# Substitutions in a Minibinder Against a Helix-Turn-Helix Transcriptional Regulator

The target was a helix-turn-helix transcriptional regulator from Burkholderiales, a member of a broad class of DNA-binding proteins.

Target sequence: MYDFPVRTAMQLPIFVRAFRKQAGYTQAQAAVRLGVTQQSYSALERNADKMSAERLLQVLSIFGADVILRDRTAYLKEQKLREQDEPALLW

Starting binder sequence: LREELIRAFRRYRAAYERVQRGEPGSVAALRRAIKAFREALRAYLNAKGGSDGARFMYYVLEELEEVVEEMSKEDLAAFFELLASQFKKEMAQ

In silico complex, binder last:
């Protein structure tokens, strides 16, 4: 299992394309699934940093990508506790 | 393959650092280093199988290679942090 934090908007076109390719979809196939023309899908993907939240979620869902809203501070605190628990379970 | 991949990652890191320092010609060198790292990763994945995360990293590198000359230092740093983290996870397996 992996996750890739999104820190900047310019990461979105790259991540969307990477998820599409990982899922094995061409732009034409993605367009069919989204219900748009290939030309329209190509523009959406190229401008993924400017997609509405609704559209971005639809596109990522097609590729099997979840959107996780994560509290960074709480996440890092939990990571430290998990590392301590793993050694206690395994040492 | 693994040693070749580690060497390619180190080349990517070195080129990235040159870009952050603002050195002349560094962005072109970074693109070439990203390409070399992507190619080494492809060979590694073809031979070893790799994780789903490593395959995703390959596709991120492929897309990044195409646009690296248009990216800000901040965007390049965000990608480097992500790719370095994922690479360390893959090499630890």

The binder was a 93-residue helical minibinder, and it served as the first template. Its helix 3 supplied most of the interface. There, Phe56 sat among the target's Tyr2, Phe4, Phe15, Ala18, Phe19 and Gln22, while Glu62 and Glu63 faced the target's basic Arg17 and Lys21. Helix 4 added Phe79 and Leu82, which met the target's Phe15 along with other residues. All structures and binding outcomes described here were computed, not measured. Each mutant was compared with the current template, and replaced it only when predicted to be superior.

1. The first mutant combined arginine 55 to lysine, glutamate 63 to tryptophan and leucine 82 to lysine. It was far inferior by the score, so the template stayed. In the template, Arg55 only grazed the target's Gln22, Glu63 paired with Arg17 and Lys21, and Leu82 lay against Phe4 and Phe15. The mutant's own contacts could not be read, because its placement was not modelled reliably. One likely problem was Lys82, which put a charge where leucine had met two aromatic rings.

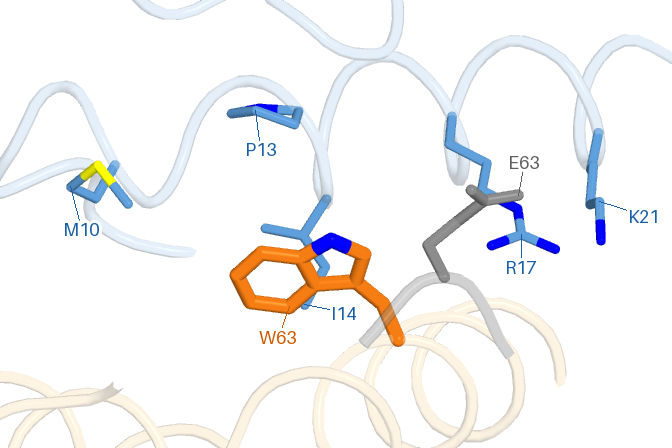
Glutamate 63 to tryptophan, with the old side chain gray, the new one orange, and the target's Met10, Pro13, Ile14, Arg17 and Lys21 blue. Dashes in these pictures mark polar contacts in a single prediction; only those that persist from model to model count as bonds in the text.

2. The next mutant carried aspartate 52 to leucine, arginine 55 to glutamate and glutamate 63 to alanine. It was predicted to be harmless, with binding about level, and the template was kept. Leu52 still touched the target's Tyr2 but lost a backbone hydrogen bond to Gln22. Ala63 kept Ile14 and gave up the salt bridges to Arg17 and Lys21. Binder Glu66 formed a new salt bridge with Arg17, which may have offset part of that loss.

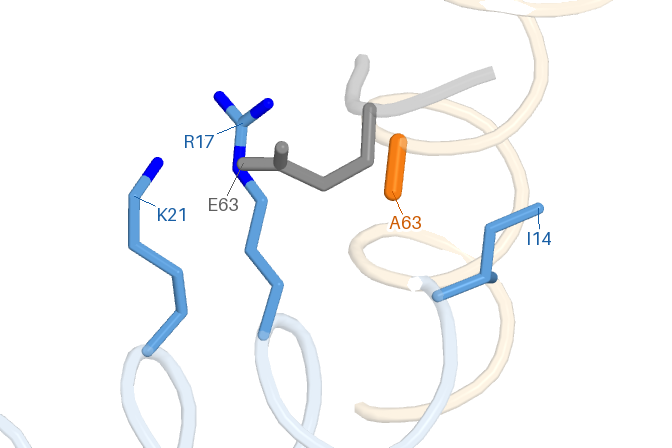
Glutamate 63 to alanine, near the target's Ile14, Arg17 and Lys21.

3. Aspartate 52 to leucine was then paired with glutamate 66 to lysine. This mutant was predicted to boost binding and became the template, carrying both substitutions forward. Leu52 again kept Tyr2 without the backbone bond to Gln22. Lys66 came close to the target's Lys21, a like charge that should not help by itself. Elsewhere, Val60 reached Ile14 and the side chain of Gln86 bonded to the backbone of Asp3. The contacts did not show which substitution mattered.

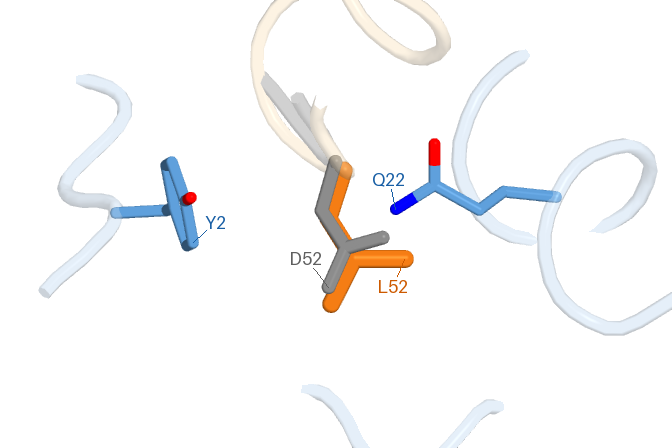
Aspartate 52 to leucine, near the target's Tyr2 and Gln22.

4. Three helix 3 substitutions came next: phenylalanine 56 to tyrosine, valine 60 to glutamine and glutamate 62 to tryptophan. Together they were predicted to destabilize the complex severely, and the template was unchanged. Phe56 had filled a pocket of Phe4, Phe15, Ala18 and Phe19, Val60 had met Ile14 and Phe15, and Glu62 had paired with Lys21. No reliable placement was modelled for the mutant. Adding polar groups to a hydrophobic patch probably contributed.

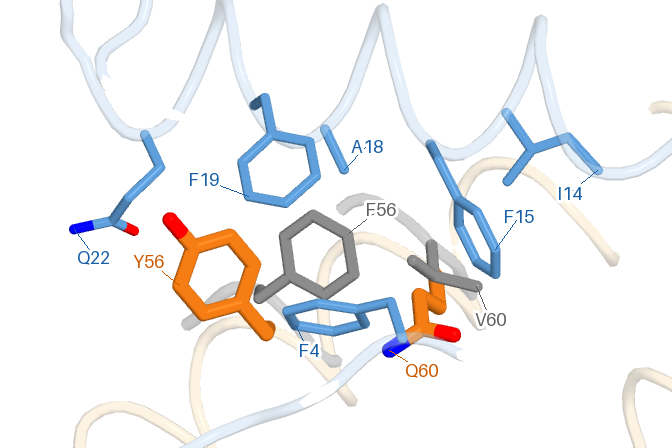
Phenylalanine 56 to tyrosine and valine 60 to glutamine, near the target's Phe4, Ile14, Phe15, Ala18, Phe19 and Gln22.

5. This mutant returned leucine 52 to aspartate and changed serine 85 to arginine. The score barely moved, so the template kept Leu52 and Ser85. Asp52 held Tyr2 and regained its backbone bond to Gln22, but Phe56 lost its own backbone bond to the same residue. Arg85, in helix 4, came near the target's Arg70, and repulsion between the two positive charges may have cancelled any benefit.

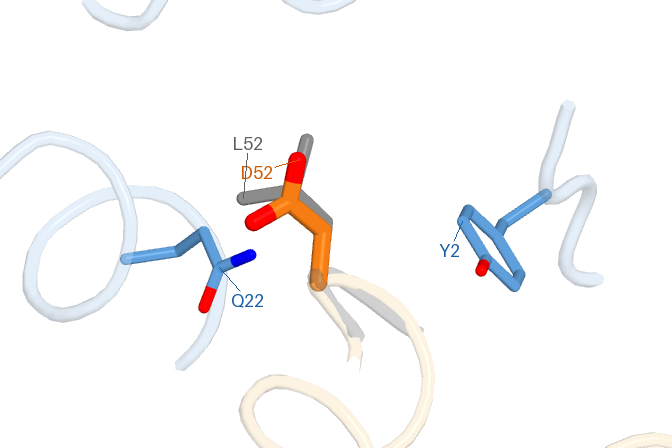
Leucine 52 to aspartate, near the target's Tyr2 and Gln22.

6. Tyrosine 59 to histidine was combined with leucine 82 to alanine. The mutant was far superior by the score and became the template with both substitutions. His59 touched the same target residues as tyrosine had: Ala18, Lys21 and Gln22. Ala82 kept Phe4 but released Phe15. Phe56 regained contact with Tyr2 and Gln22, while Val60 let go of Ile14. These modest shifts did not explain so large a predicted gain, nor which substitution drove it.

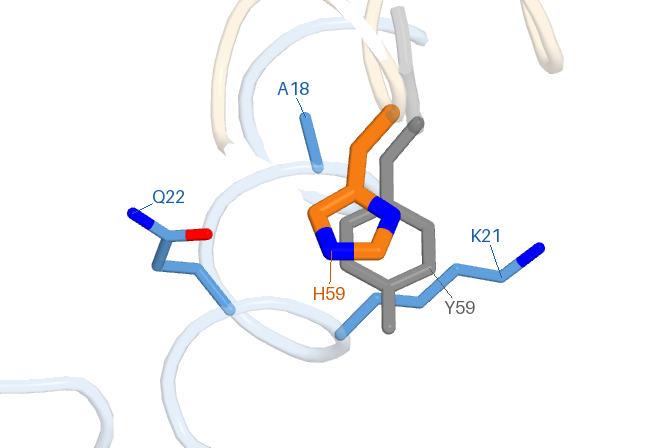
Tyrosine 59 to histidine, near the target's Ala18, Lys21 and Gln22.

7. Arginine 11 to asparagine was tested with leucine 52 to aspartate. Predicted binding was essentially unchanged, and neither substitution was carried forward. Residue 11, in helix 1, touched nothing on the target in either form. Asp52 made the same contacts as Leu52, meeting Tyr2 and bonding through its backbone to Gln22. With those contacts preserved, a level result was unsurprising.

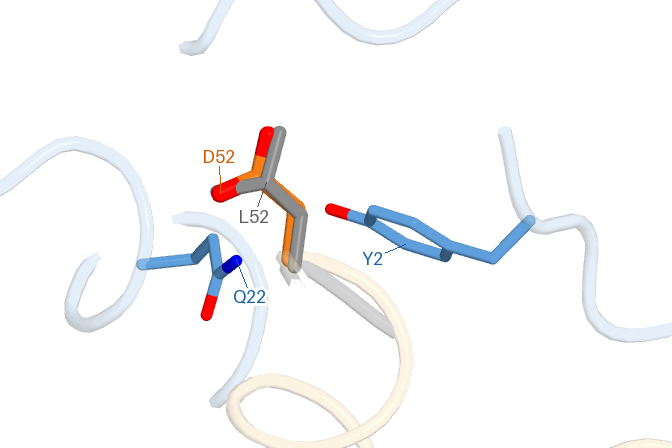
Leucine 52 to aspartate, near the target's Tyr2 and Gln22.

8. Here glycine 53 became methionine and phenylalanine 56 became valine. The pair was predicted to be very harmful, and the template stayed. Met53 gained Tyr2, Asp3, Phe4 and Phe19, where glycine had only brushed Tyr2. Val56 kept Phe4, Phe19 and Gln22 but lost Tyr2, Phe15 and Ala18. Valine is smaller than phenylalanine and has no ring, so it probably filled the aromatic pocket poorly.

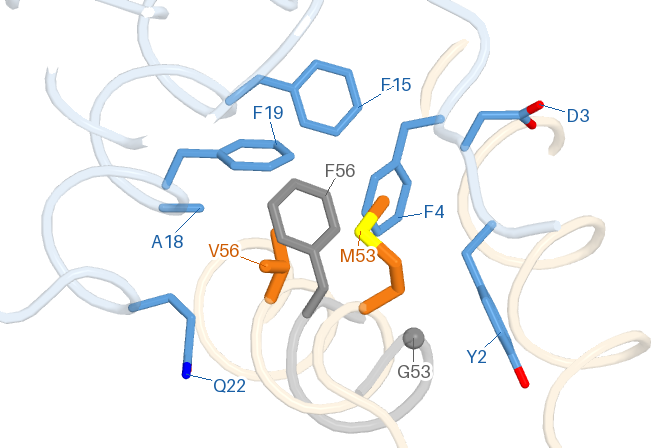
Glycine 53 to methionine and phenylalanine 56 to valine, near the target's Tyr2, Asp3, Phe4, Phe15, Ala18, Phe19 and Gln22.

9. Leucine 52 to phenylalanine was joined by glutamate 63 to methionine. Binding was predicted to diminish greatly, leaving the template as it was. Phe52 touched Tyr2, Phe19 and Gln22, yet the neighboring Phe56 lost Tyr2 and Gln22. Met63 kept Ile14 and Arg17 but could not form the salt bridge to Lys21, and Glu62 lost its bridge there too. The larger ring at position 52 may have disturbed Phe56.

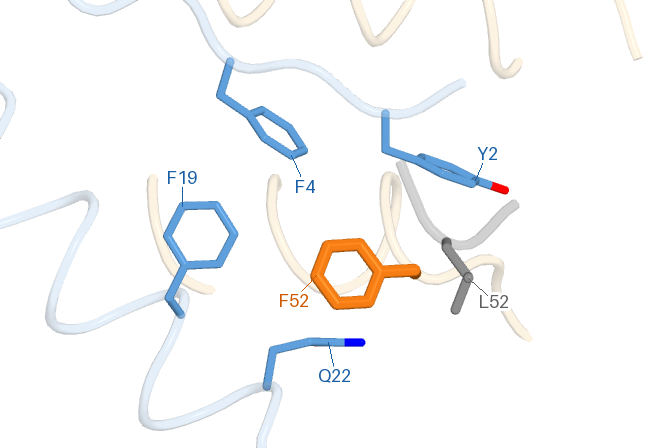
Leucine 52 to phenylalanine, near the target's Tyr2, Phe4, Phe19 and Gln22.

10. Phenylalanine 9 to valine, in helix 1, accompanied methionine 71 to threonine, in a loop. The mutant was far inferior by the score, and the template was retained. Val9 still touched the target's Trp91, and other binder residues gained contact with it, but Thr71 lost Met10. Smaller or more polar side chains probably gave weaker hydrophobic contact, though the two effects could not be separated.

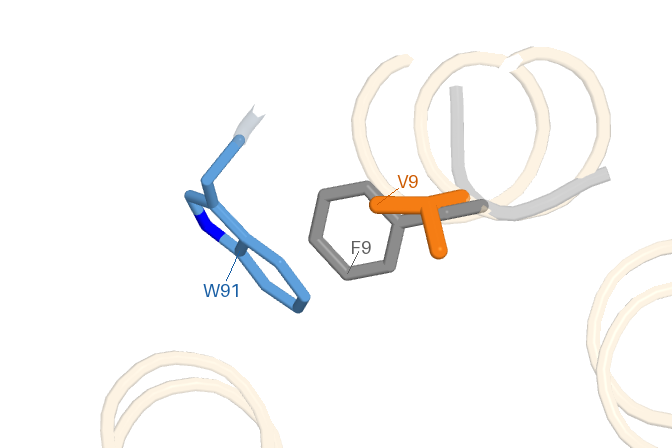
Phenylalanine 9 to valine, near the target's Trp91.

11. Leucine 52 to aspartate, aspartate 75 to threonine and serine 85 to arginine were introduced together. This mutant was predicted to stabilize the complex and became the template with all three. Asp52 preserved the contacts of Leu52. Thr75 kept a hydrogen bond to the target's Thr8 but dropped Met10. Arg85 now formed a salt bridge with Asp3 and hydrogen bonds to that residue's backbone and to Tyr75. Its pairing with an opposite charge plausibly helped, although Thr75 was not tested separately.

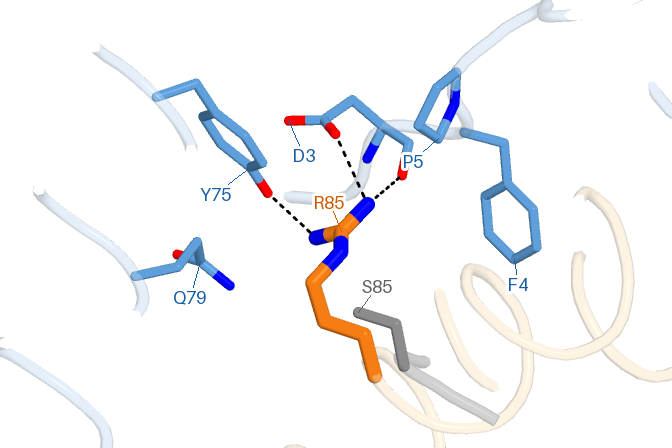
Serine 85 to arginine, near the target's Asp3, Phe4, Pro5, Tyr75 and Gln79.

12. Histidine 59 to isoleucine, phenylalanine 79 to asparagine and alanine 82 to glutamate followed. The combination was predicted to be very harmful and was not adopted. Ile59 kept all three of histidine's contacts, and Glu82 touched Phe4 and Pro5. Asn79 gained a hydrogen bond to Gln11 but lost Ile14 and Phe15. Replacing a hydrophobic ring with a polar side chain there was a likely part of the cost.

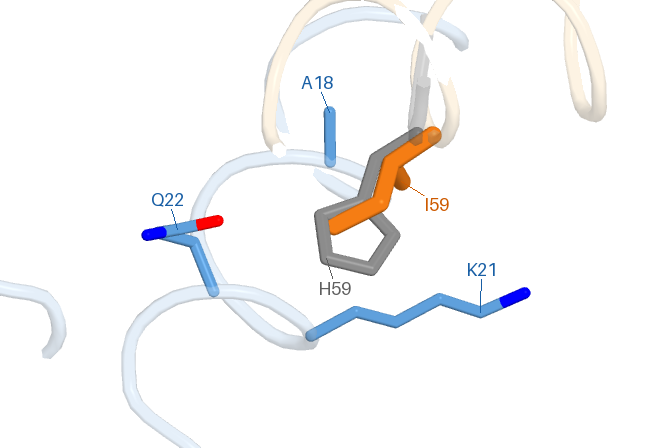
Histidine 59 to isoleucine, near the target's Ala18, Lys21 and Gln22.

13. Isoleucine 6 to valine was made alongside alanine 82 to tryptophan. Predicted binding fell sharply, and the template remained. Residue 6 met no target residue before or after. Trp82 kept Phe4 and added a hydrogen bond to the backbone of Asp3, but Arg85 lost its own bond there, Phe56 lost Tyr2 and Leu83 lost Phe4. Tryptophan's bulk may have displaced these neighbors.

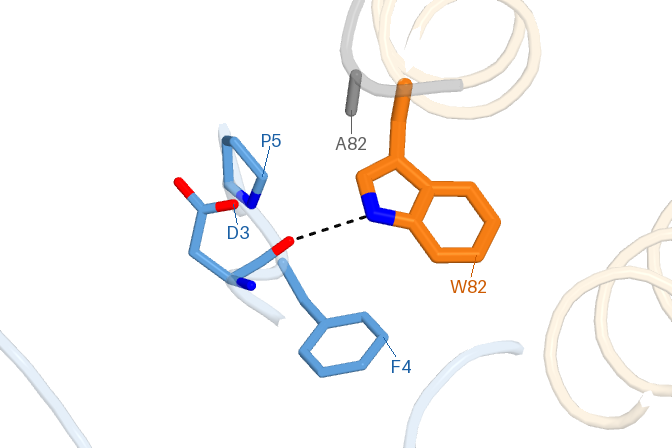
Alanine 82 to tryptophan, near the target's Asp3, Phe4 and Pro5.

14. The substitutions here were arginine 55 to phenylalanine, phenylalanine 56 to tyrosine and phenylalanine 87 to proline. They were predicted to destabilize the complex strongly, so none was kept. Phe55 merely skimmed Gln22. Tyr56 lost Phe15, Ala18 and its backbone bond to Gln22, and Pro87 lost Trp91. Proline often disrupts helices, which may have added to the damage in helix 4.

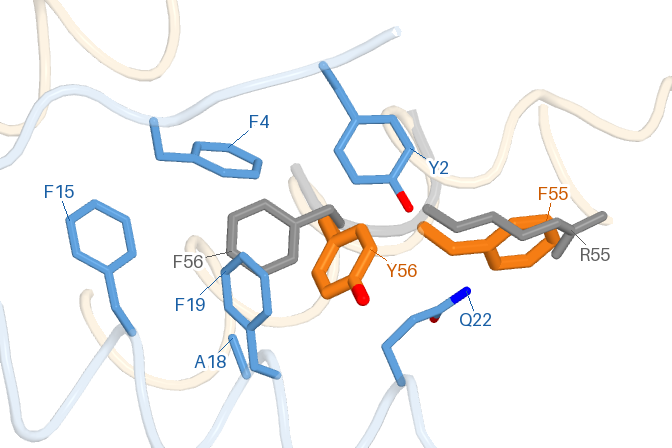
Arginine 55 to phenylalanine and phenylalanine 56 to tyrosine, near the target's Tyr2, Phe4, Phe15, Ala18, Phe19 and Gln22.

15. Valine 67 to glutamine was coupled with phenylalanine 79 to arginine. The result was far inferior by the score, and the template stood. Gln67 still touched Ile14. Arg79 kept Gln11 and Phe15 but lost Ile14, and nearby contacts from Leu64, Met71 and Glu74 also disappeared. A charged side chain was probably a poor match for this largely hydrophobic surface.

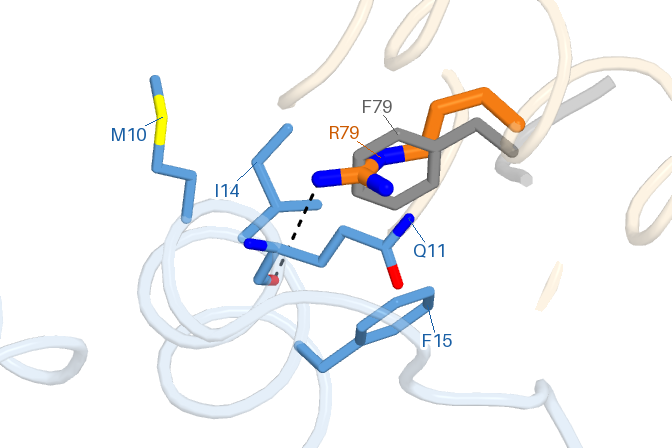
Phenylalanine 79 to arginine, near the target's Met10, Gln11, Ile14 and Phe15.

16. Arginine 13 to asparagine, phenylalanine 56 to glycine and methionine 91 to glutamine made up this mutant. It was predicted to diminish binding greatly, and the template was not replaced. Asn13 lost the hydrogen bond to Trp91's backbone and barely reached that residue. Gly56 kept only its backbone bond to Gln22. Without a side chain, it could not fill the pocket that Phe56 had occupied, a probable source of much of the loss. Gln91 only skimmed Leu90.

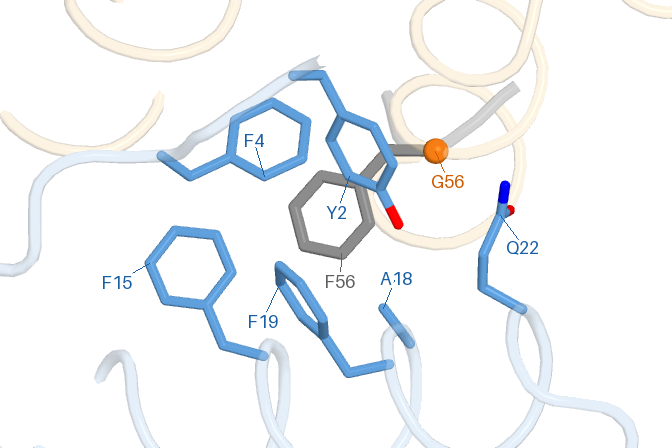
Phenylalanine 56 to glycine, near the target's Tyr2, Phe4, Phe15, Ala18, Phe19 and Gln22.

The overall best was therefore the eleventh mutant, predicted to be far superior to the starting design. It differed from the start by His59, Lys66, Thr75, Ala82 and Arg85; position 52 had returned to aspartate.

Final binder sequence: LREELIRAFRRYRAAYERVQRGEPGSVAALRRAIKAFREALRAYLNAKGGSDGARFMYHVLEELEKVVEEMSKETLAAFFEALARQFKKEMAQ

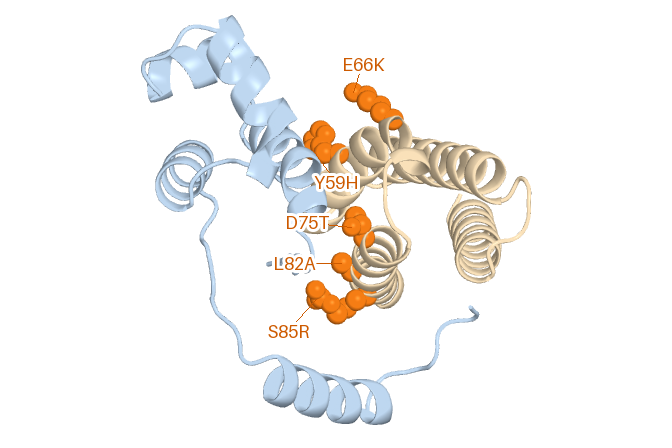
The whole final complex, with the target pale blue, the binder pale orange, and side chains that differ from the start shown as orange spheres.

What did this target want from a binder? The predictions favored a large, purely hydrophobic aromatic at position 56, set among Tyr2, Phe4, Phe15, Ala18 and Phe19. Tyrosine, valine and glycine all appeared in much weaker mutants, though always with other substitutions. Phenylalanine at position 79 was likewise favored against Ile14 and Phe15, over asparagine or arginine.

Position 82, facing Phe4, seemed to suit a small side chain: alanine arrived with a large gain, while lysine, glutamate and tryptophan accompanied large losses. Position 52 accepted aspartate or leucine about equally, but phenylalanine came with a steep decline. Histidine at position 59 was favored, with the caveat that it arrived together with Ala82.

Charge mattered by location. Arginine at position 85 looked useful when it paired with Asp3, but not when it lay near Arg70. Acidic residues at 62 and 63 suited Lys21, although alanine at 63 was tolerated in one combination. At the target's C-terminal end, Phe9, Arg13 and Phe87 met Trp91, and mutants that altered them fared badly. The predictions advised against polar or charged groups in the hydrophobic pocket, bulk at positions 52 and 82, and proline in helix 4.